# Side-chain swaps in a minibinder against RsfS

The target was the ribosomal silencing factor RsfS from a Clostridiales bacterium.

Target sequence: MTTKQIAKTALNAVLDRKAADIALLRVTKLTTLADYYIICTGSSNTQLRAISDAVDEALSKKYGLEPKSVEGYRSASWILQDYGSVIVHIFKDDARQFYDLERLWADAQKLDVEAFLASTDAEEEDADA

Starting minibinder: SEEELIKEARPEIRKLLPPTRPGGGPASYFEAVIKRHEELVEELKAEGDDSEAQKMKIALLEKDIETYKEVLEKIREFER

Here is the predicted structure of the unmutated complex.
């Protein structure tokens, strides 16, 4: 599977669980850890865990891909779910506003979620000079 | 060019940074990532390679360390 396929599968899972305010950031040129950040909001600790479970189940079922790390699942104020090239951040609203990760990565390209999901699964290289 | 150096450095760095499962929540995650980045920076500097490719790897890692320390500081403020 490609990095784009991982990101698409995770995005569909967060949408299926009705996550709010979904942001897709291309961070390839800004960090060594990942190519995409998916940032979203849940309304309760229970919904955050449900979103996390849905992402995990979708990637496991479709690609046999397990997370390298899942942090903050129990407290469910901020769940960080690391799939290597894709990292999913699931926040309660107060935590999301306070940490404001989008400000820290303000130079990242913010991608249109619907257009991204509709695009082909072929990997894109944005490092063309 | 800078973009070509970044493109070449990123996959090499990613292969050198092992995954971690610290288990202590987002704060512990960024602490582990910072530690791994700092260890890799020291290893690369010890190689004595002054090439532009090596300098780019170190610069990317150092930028990440700065960013992750900022995130960690915010986490600790929120927990108070």
């Amino acid at each position: 599977m490609t990095t784009k396929q991982i990101a698409k599968t995770a995005l569909n899972a967060v949408l299926d669980r009705k996550a709010a305010d979904i942001a897709l950031l291309r961070v390839t040129k800004l960090t060594t850890l990942a190519d995409y950040y998916i940032i979203c909001t849940g309304s309760s600790n229970t919904q955050l865990r449900a979103i996390s479970d849905a992402v995990d189940e979708a990637l496991s079922k479709k690609y046999g891909l397990e997370p390298k790390s899942v942090e903050g699942y129990r407290s469910a104020s901020w769940i960080l779910q690391d799939y290597g090239s894709v990292i999913v951040h699931i926040f309660k609203d107060d935590a999301r506003q306070f940490y404001d990760l989008e400000r820290l990565w303000a130079d990242a390209q913010k991608l249109d979620v619907e257009a991204f999901l509709a695009s082909t699964d072929a990997e894109e290289e944005d490092a063309d000079a | 060019s800078e973009e070509e150096l970044i493109k070449e450095a990123r996959p090499e760095i990613r292969k050198l940074l092992p995954p971690t499962r610290p288990g202590g929540g987002p704060a512990s995650y960024f602490e582990a990532v910072i530690k791994r980045h700092e260890e890799l920076v020291e290893e690369l500097k010890a190689e004595g390679d002054d090439s532009e490719a090596q300098k780019m790897k170190i610069a990317l890692l150092e930028k990440d360390i700065e960013t992750y320390k900022e995130v960690l500081e915010k986490i600790r403020e929120f927990e108070r």

All structures and binding changes described here were computed, and none was confirmed by measurement.

## 1. I75M

Swapping I75 in the binder's third helix for methionine was predicted to be harmless. Methionine lay against target W78 and Y99 as isoleucine had, suggesting that this aromatic patch accepts a flexible nonpolar chain. The starting sequence remained the working design.

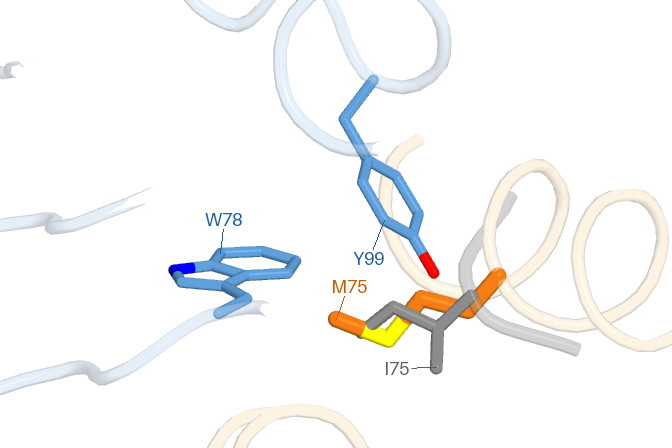
The I75M swap beside target W78 and Y99, with the old side chain gray, the new one orange and target residues blue. The close-ups each come from a single predicted structure, whose polar contacts are dashed; the text goes by what most predictions agree on, which may be fewer bonds.

## 2. T20V

With T20V, in the loop after the binder's first helix, computed binding went up. Valine replaces threonine's hydroxyl with a methyl group, but both residues only grazed target K68 and S69, so the contacts did not explain the gain. This variant became the working design.

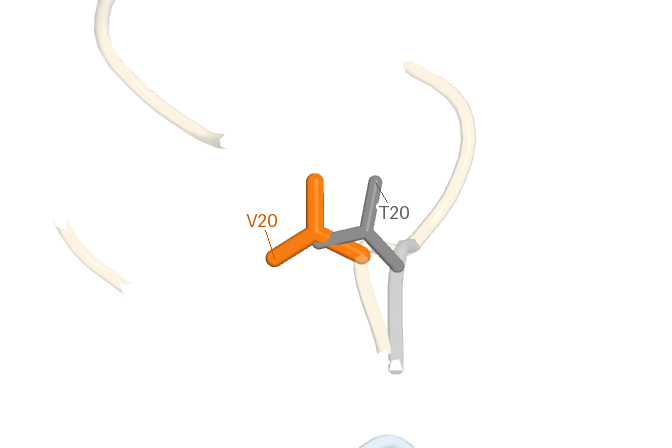
The T20V swap, with no target residue near enough to be drawn.

## 3. H37M

H37M, in the binder's second helix, left computed binding about level. Histidine had rested on target L33, which methionine hardly reached, and binder Y68 lost its hydrogen bond to target T31. Neither loss seemed to cost much. The swap was not kept.

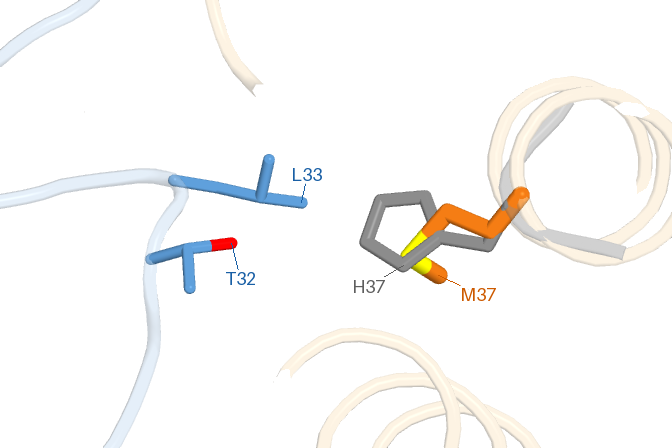
The H37M swap near target T32 and L33.

## 4. I75W

The I75W variant underperformed in silico and was dropped. Tryptophan hydrogen-bonded to target Y99 but gave up isoleucine's packing on target W78, while binder F78 came away from that same tyrosine. The large ring probably fitted poorly where isoleucine and methionine had both been accommodated.

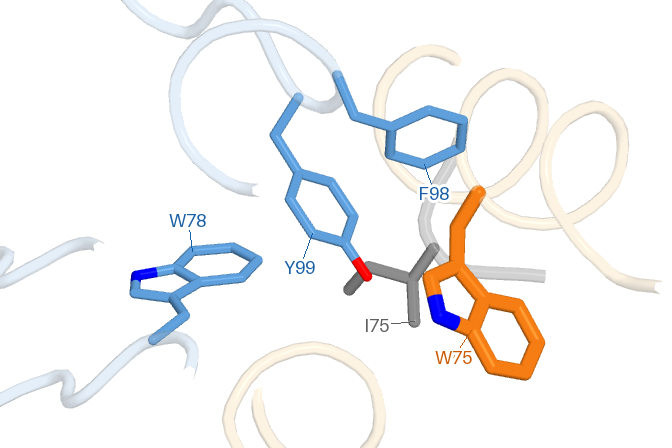
The I75W swap with target W78, F98 and Y99.

## 5. F30S

When F30 in the binder's second helix became serine, the modelled interface deteriorated. Phenylalanine had covered target W78 and L80, whereas serine made no lasting contact. New hydrogen bonds elsewhere apparently could not make up for uncovering this hydrophobic surface. Phenylalanine stayed.

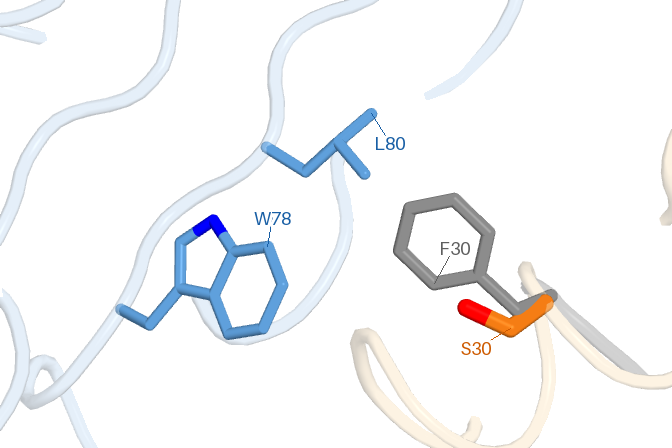
The F30S swap opposite target W78 and L80.

## 6. H37R

H37R came out far ahead in the prediction and was carried forward. Arginine traded histidine's packing on target L33 for a hydrogen bond to target T32. Binder Y68 also settled against target T31 and hydrogen-bonded to target Y37, and binder F78 regained contact with target A95. A long hydrogen-bond donor seemed to suit this polar spot on the target loop, offering something methionine could not.

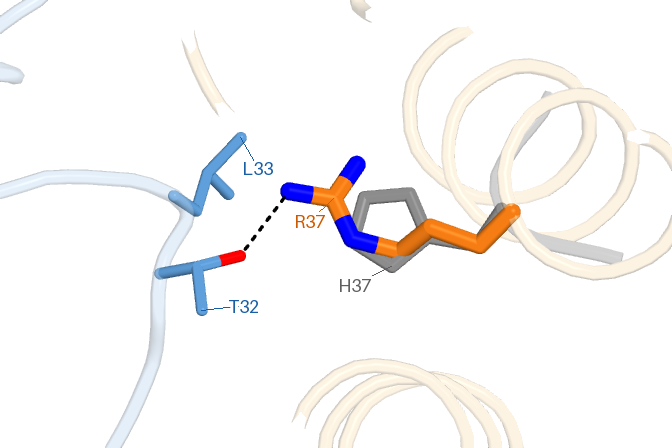
The H37R swap beside target T32 and L33.

## 7. P26G

Computed binding went down with P26G, at the start of the binder's second helix. Proline had packed against target E71 and W78, but glycine merely brushed E71, and the backbone hydrogen bond from binder G24 to that glutamate disappeared. Removing the side chain probably cost packing and loosened the adjoining loop. The swap was discarded.

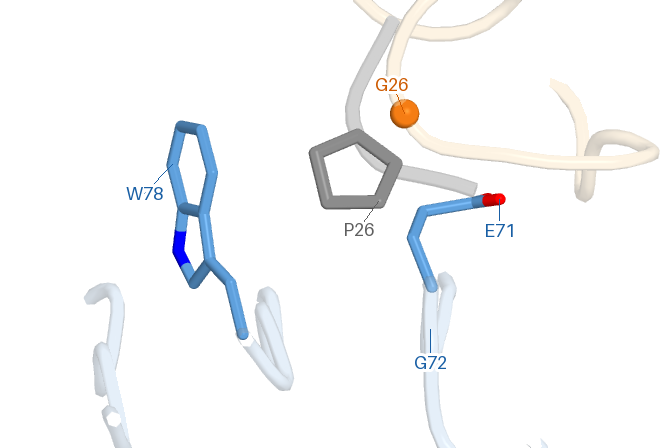
The P26G swap with target E71, G72 and W78.

## 8. K45R

K45R, farther along the binder's second helix, made no appreciable difference to the prediction. Neither lysine nor arginine held a contact with the target, consistent with a neutral exchange of positive residues outside the interface. The working design kept lysine.

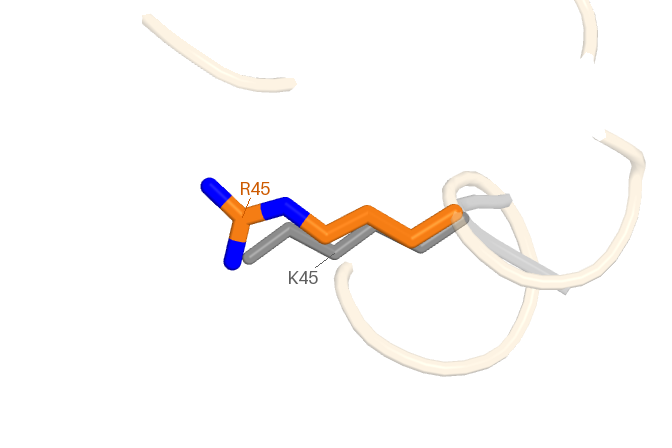
The K45R swap, with no target residue close enough to appear.

## 9. V33E

V33E, in the binder's second helix, was predicted to be very harmful and was rejected. Glutamate still touched target L33, as valine had, but placing a carboxylate against a leucine likely carried a penalty for shedding water. Binder Y68 also lost its packing on target T31 and its hydrogen bond to target Y37.

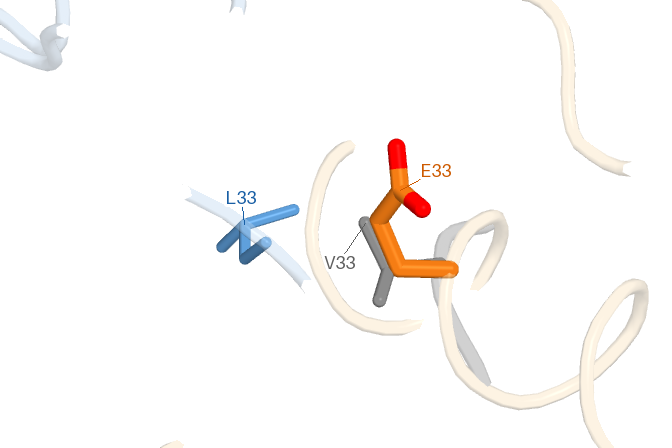
The V33E swap against target L33.

## 10. Y29K

Replacing Y29 in the binder's second helix with lysine sent computed binding sharply down. Tyrosine had lain across target E71, L80 and D82, hydrogen-bonding to D82. Lysine touched the same residues, formed a salt bridge with D82 and hydrogen-bonded to target S69. However, binder G23 and G24 lost their backbone hydrogen bonds to target E71. The flat ring may have supported that loop in a way a flexible chain could not. Tyrosine was retained.

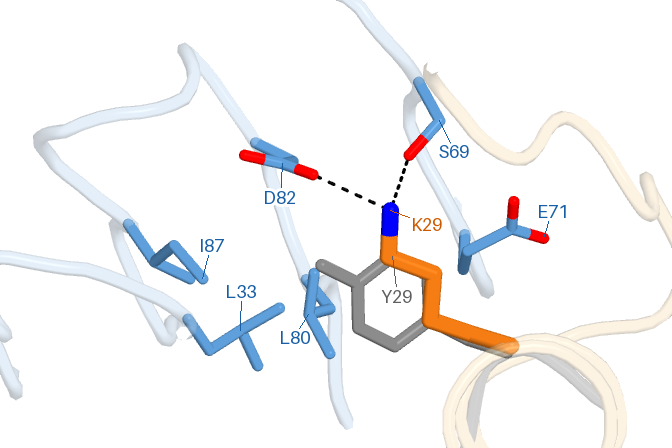
The Y29K swap among target S69, E71, L80 and D82.

## 11. D64Y

The D64Y variant, altered in the binder's third helix, fell far behind in the prediction. Aspartate had hydrogen-bonded to target T31 and T32, including the T32 backbone. Tyrosine packed against target L30, T31 and T32 without those bonds, and binder Y68 lost its contacts with target T31 and L33. This loop appeared to need a compact acceptor more than added bulk, and aspartate stayed.

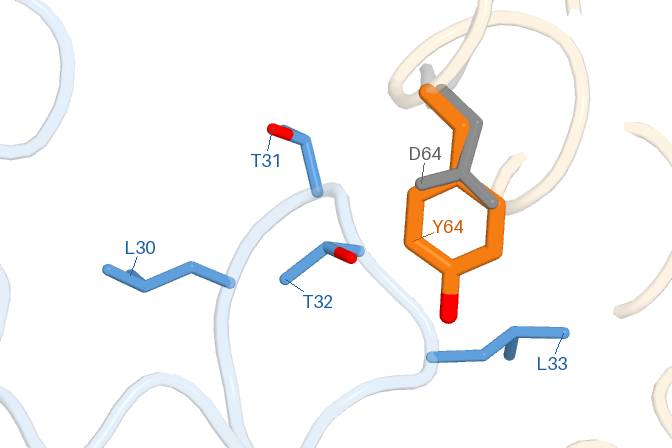
The D64Y swap along target L30, T31, T32 and L33.

## 12. V20H

V20H, in the binder loop, underperformed the working design in silico and was set aside. Histidine, like valine, only skimmed target K68 and S69, but binder G24 lost its backbone hydrogen bond to target E71. Since valine had also surpassed threonine, a small nonpolar residue may favor a useful loop shape, though direct contacts did not show why.

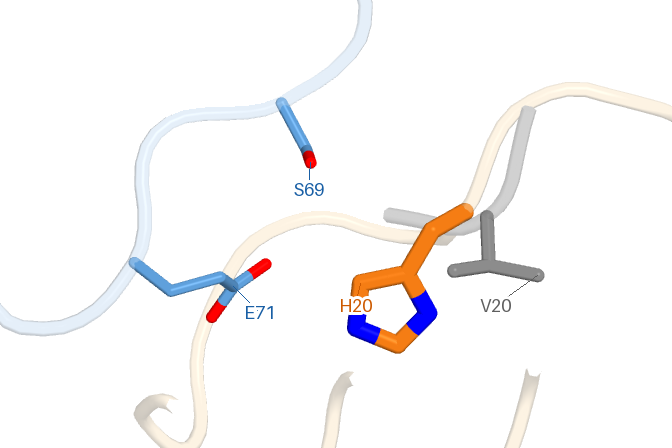
The V20H swap near target S69 and E71.

## 13. R21S

The modelled interface improved with R21S, in the same binder loop. Arginine had hydrogen-bonded to the backbone of target P67 and K68 and packed on target S69; serine kept only the packing. Binder R14 meanwhile exchanged its salt bridge with target D35 for a hydrogen bond to the target L33 backbone. These changes gave no clear reason for the gain. The variant became the working design.

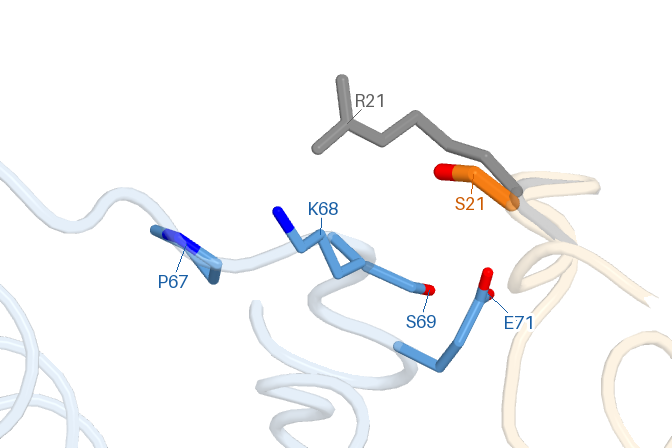
The R21S swap with target P67, K68, S69 and E71.

## 14. P26K

P26K came out about even in the prediction and was not adopted. Lysine preserved proline's packing on target E71 and W78 and added a hydrogen bond to the W78 backbone, while binder S21 and P22 lost their target contacts. Taken with the glycine variant, this suggested that side-chain packing mattered more here than proline's rigidity.

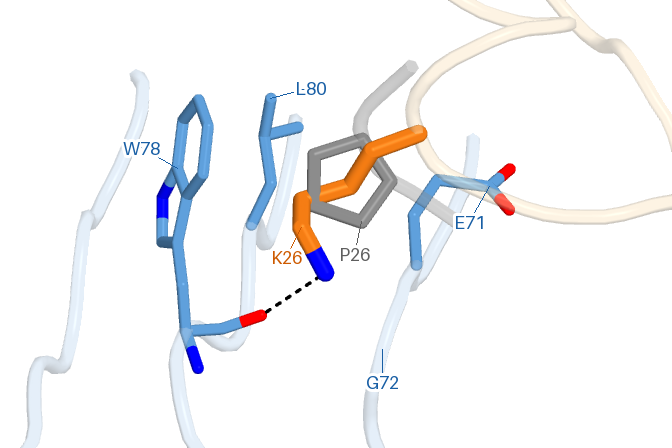
The P26K swap with target E71, G72, W78 and L80.

## 15. I13L

In the binder's first helix, I13L was predicted to be harmless. Isoleucine had leaned on target T32, which leucine scarcely reached, and binder R14 gained a hydrogen bond to the target G84 backbone. The isoleucine contact seemed dispensable, but the working design was left as it was.

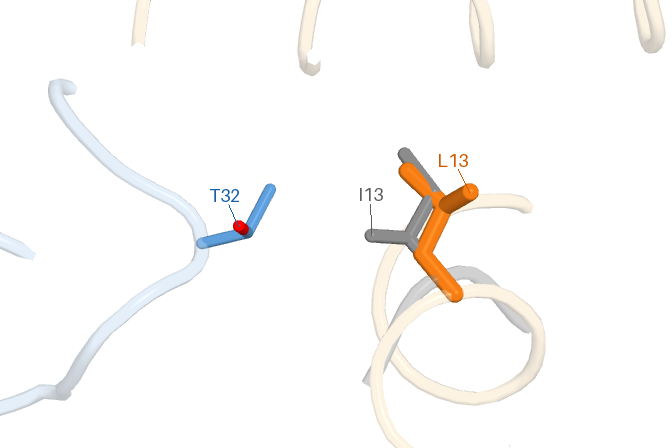
The I13L swap beside target T32.

## 16. I75L

Computed binding dropped with I75L, which was not kept. Leucine contacted target W78 and Y99 just as isoleucine did, so the contacts left the decline unexplained. Given that unbranched methionine had been tolerated and tryptophan had not, side-chain shape may have mattered beyond hydrophobicity.

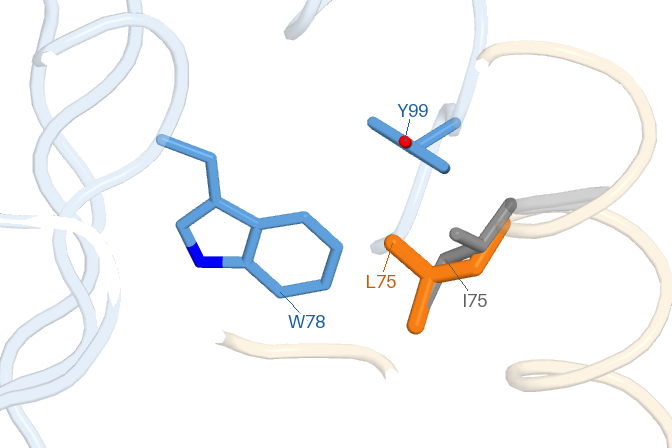
The I75L swap against target W78 and Y99.

## 17. G24P

With G24P in the binder loop, the modelled interface deteriorated severely. Glycine's backbone had hydrogen-bonded to target E71, whereas proline only brushed target E71 and G72. Binder S21 and P22 also lost their packing. Proline has no backbone NH to donate and restricts the chain, which probably disrupted the turn around the glutamate. Glycine stayed.

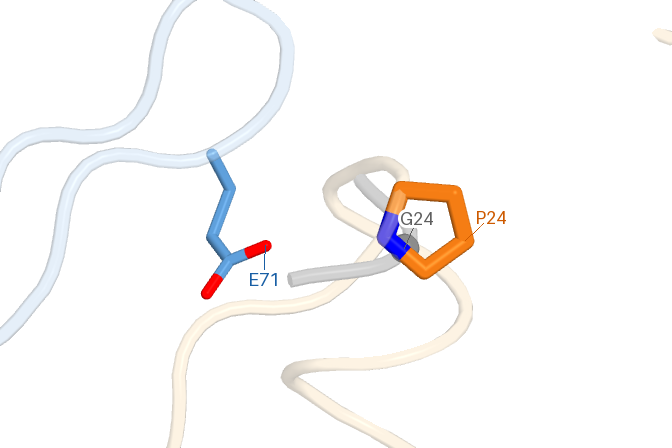
The G24P swap next to target E71.

## The resulting design

The best design carried T20V, R21S and H37R. It far outperformed the starting sequence in silico, and its interface was predicted with confidence.

Final sequence: SEEELIKEARPEIRKLLPPVSPGGGPASYFEAVIKRREELVEELKAEGDDSEAQKMKIALLEKDIETYKEVLEKIREFER

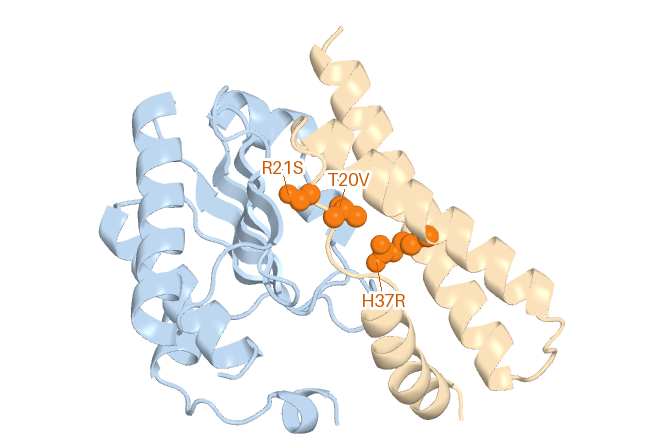
The whole final complex, with the target pale blue, the binder pale orange and side chains that differ from the start as orange spheres.

## What the predictions favor against RsfS

Along the target's T31–L33 loop, the predictions favored a compact hydrogen-bond acceptor at binder position 64 (aspartate), a long donor at 37 (arginine) and a nonpolar residue at 33 (valine). Binder R10, R14 and Y68 also hydrogen-bonded to this loop, although their positions were not varied.

On the target's strands, binder Y29 supplied a ring and a hydroxyl for L80 and D82, while binder F30 covered W78 and L80. Binder position 26 needed a side chain able to pack, either proline or lysine. The backbone of binder G23–G25 held target E71, and the preceding loop did best with valine at 20 and serine at 21.

Against target W78 and Y99, binder position 75 preferred isoleucine or methionine to leucine or tryptophan. Binder V71 and F78, both untested, extended this nonpolar contact over the target's helical residues.

The predictions argued most strongly against a negative charge at binder position 33, a bulky ring at 64, lysine at 29 and proline at 24. They also disfavored stripping down the side chains at 26 and 30. A new salt bridge or hydrogen bond was no guarantee of better computed binding, particularly when neighboring contacts were lost.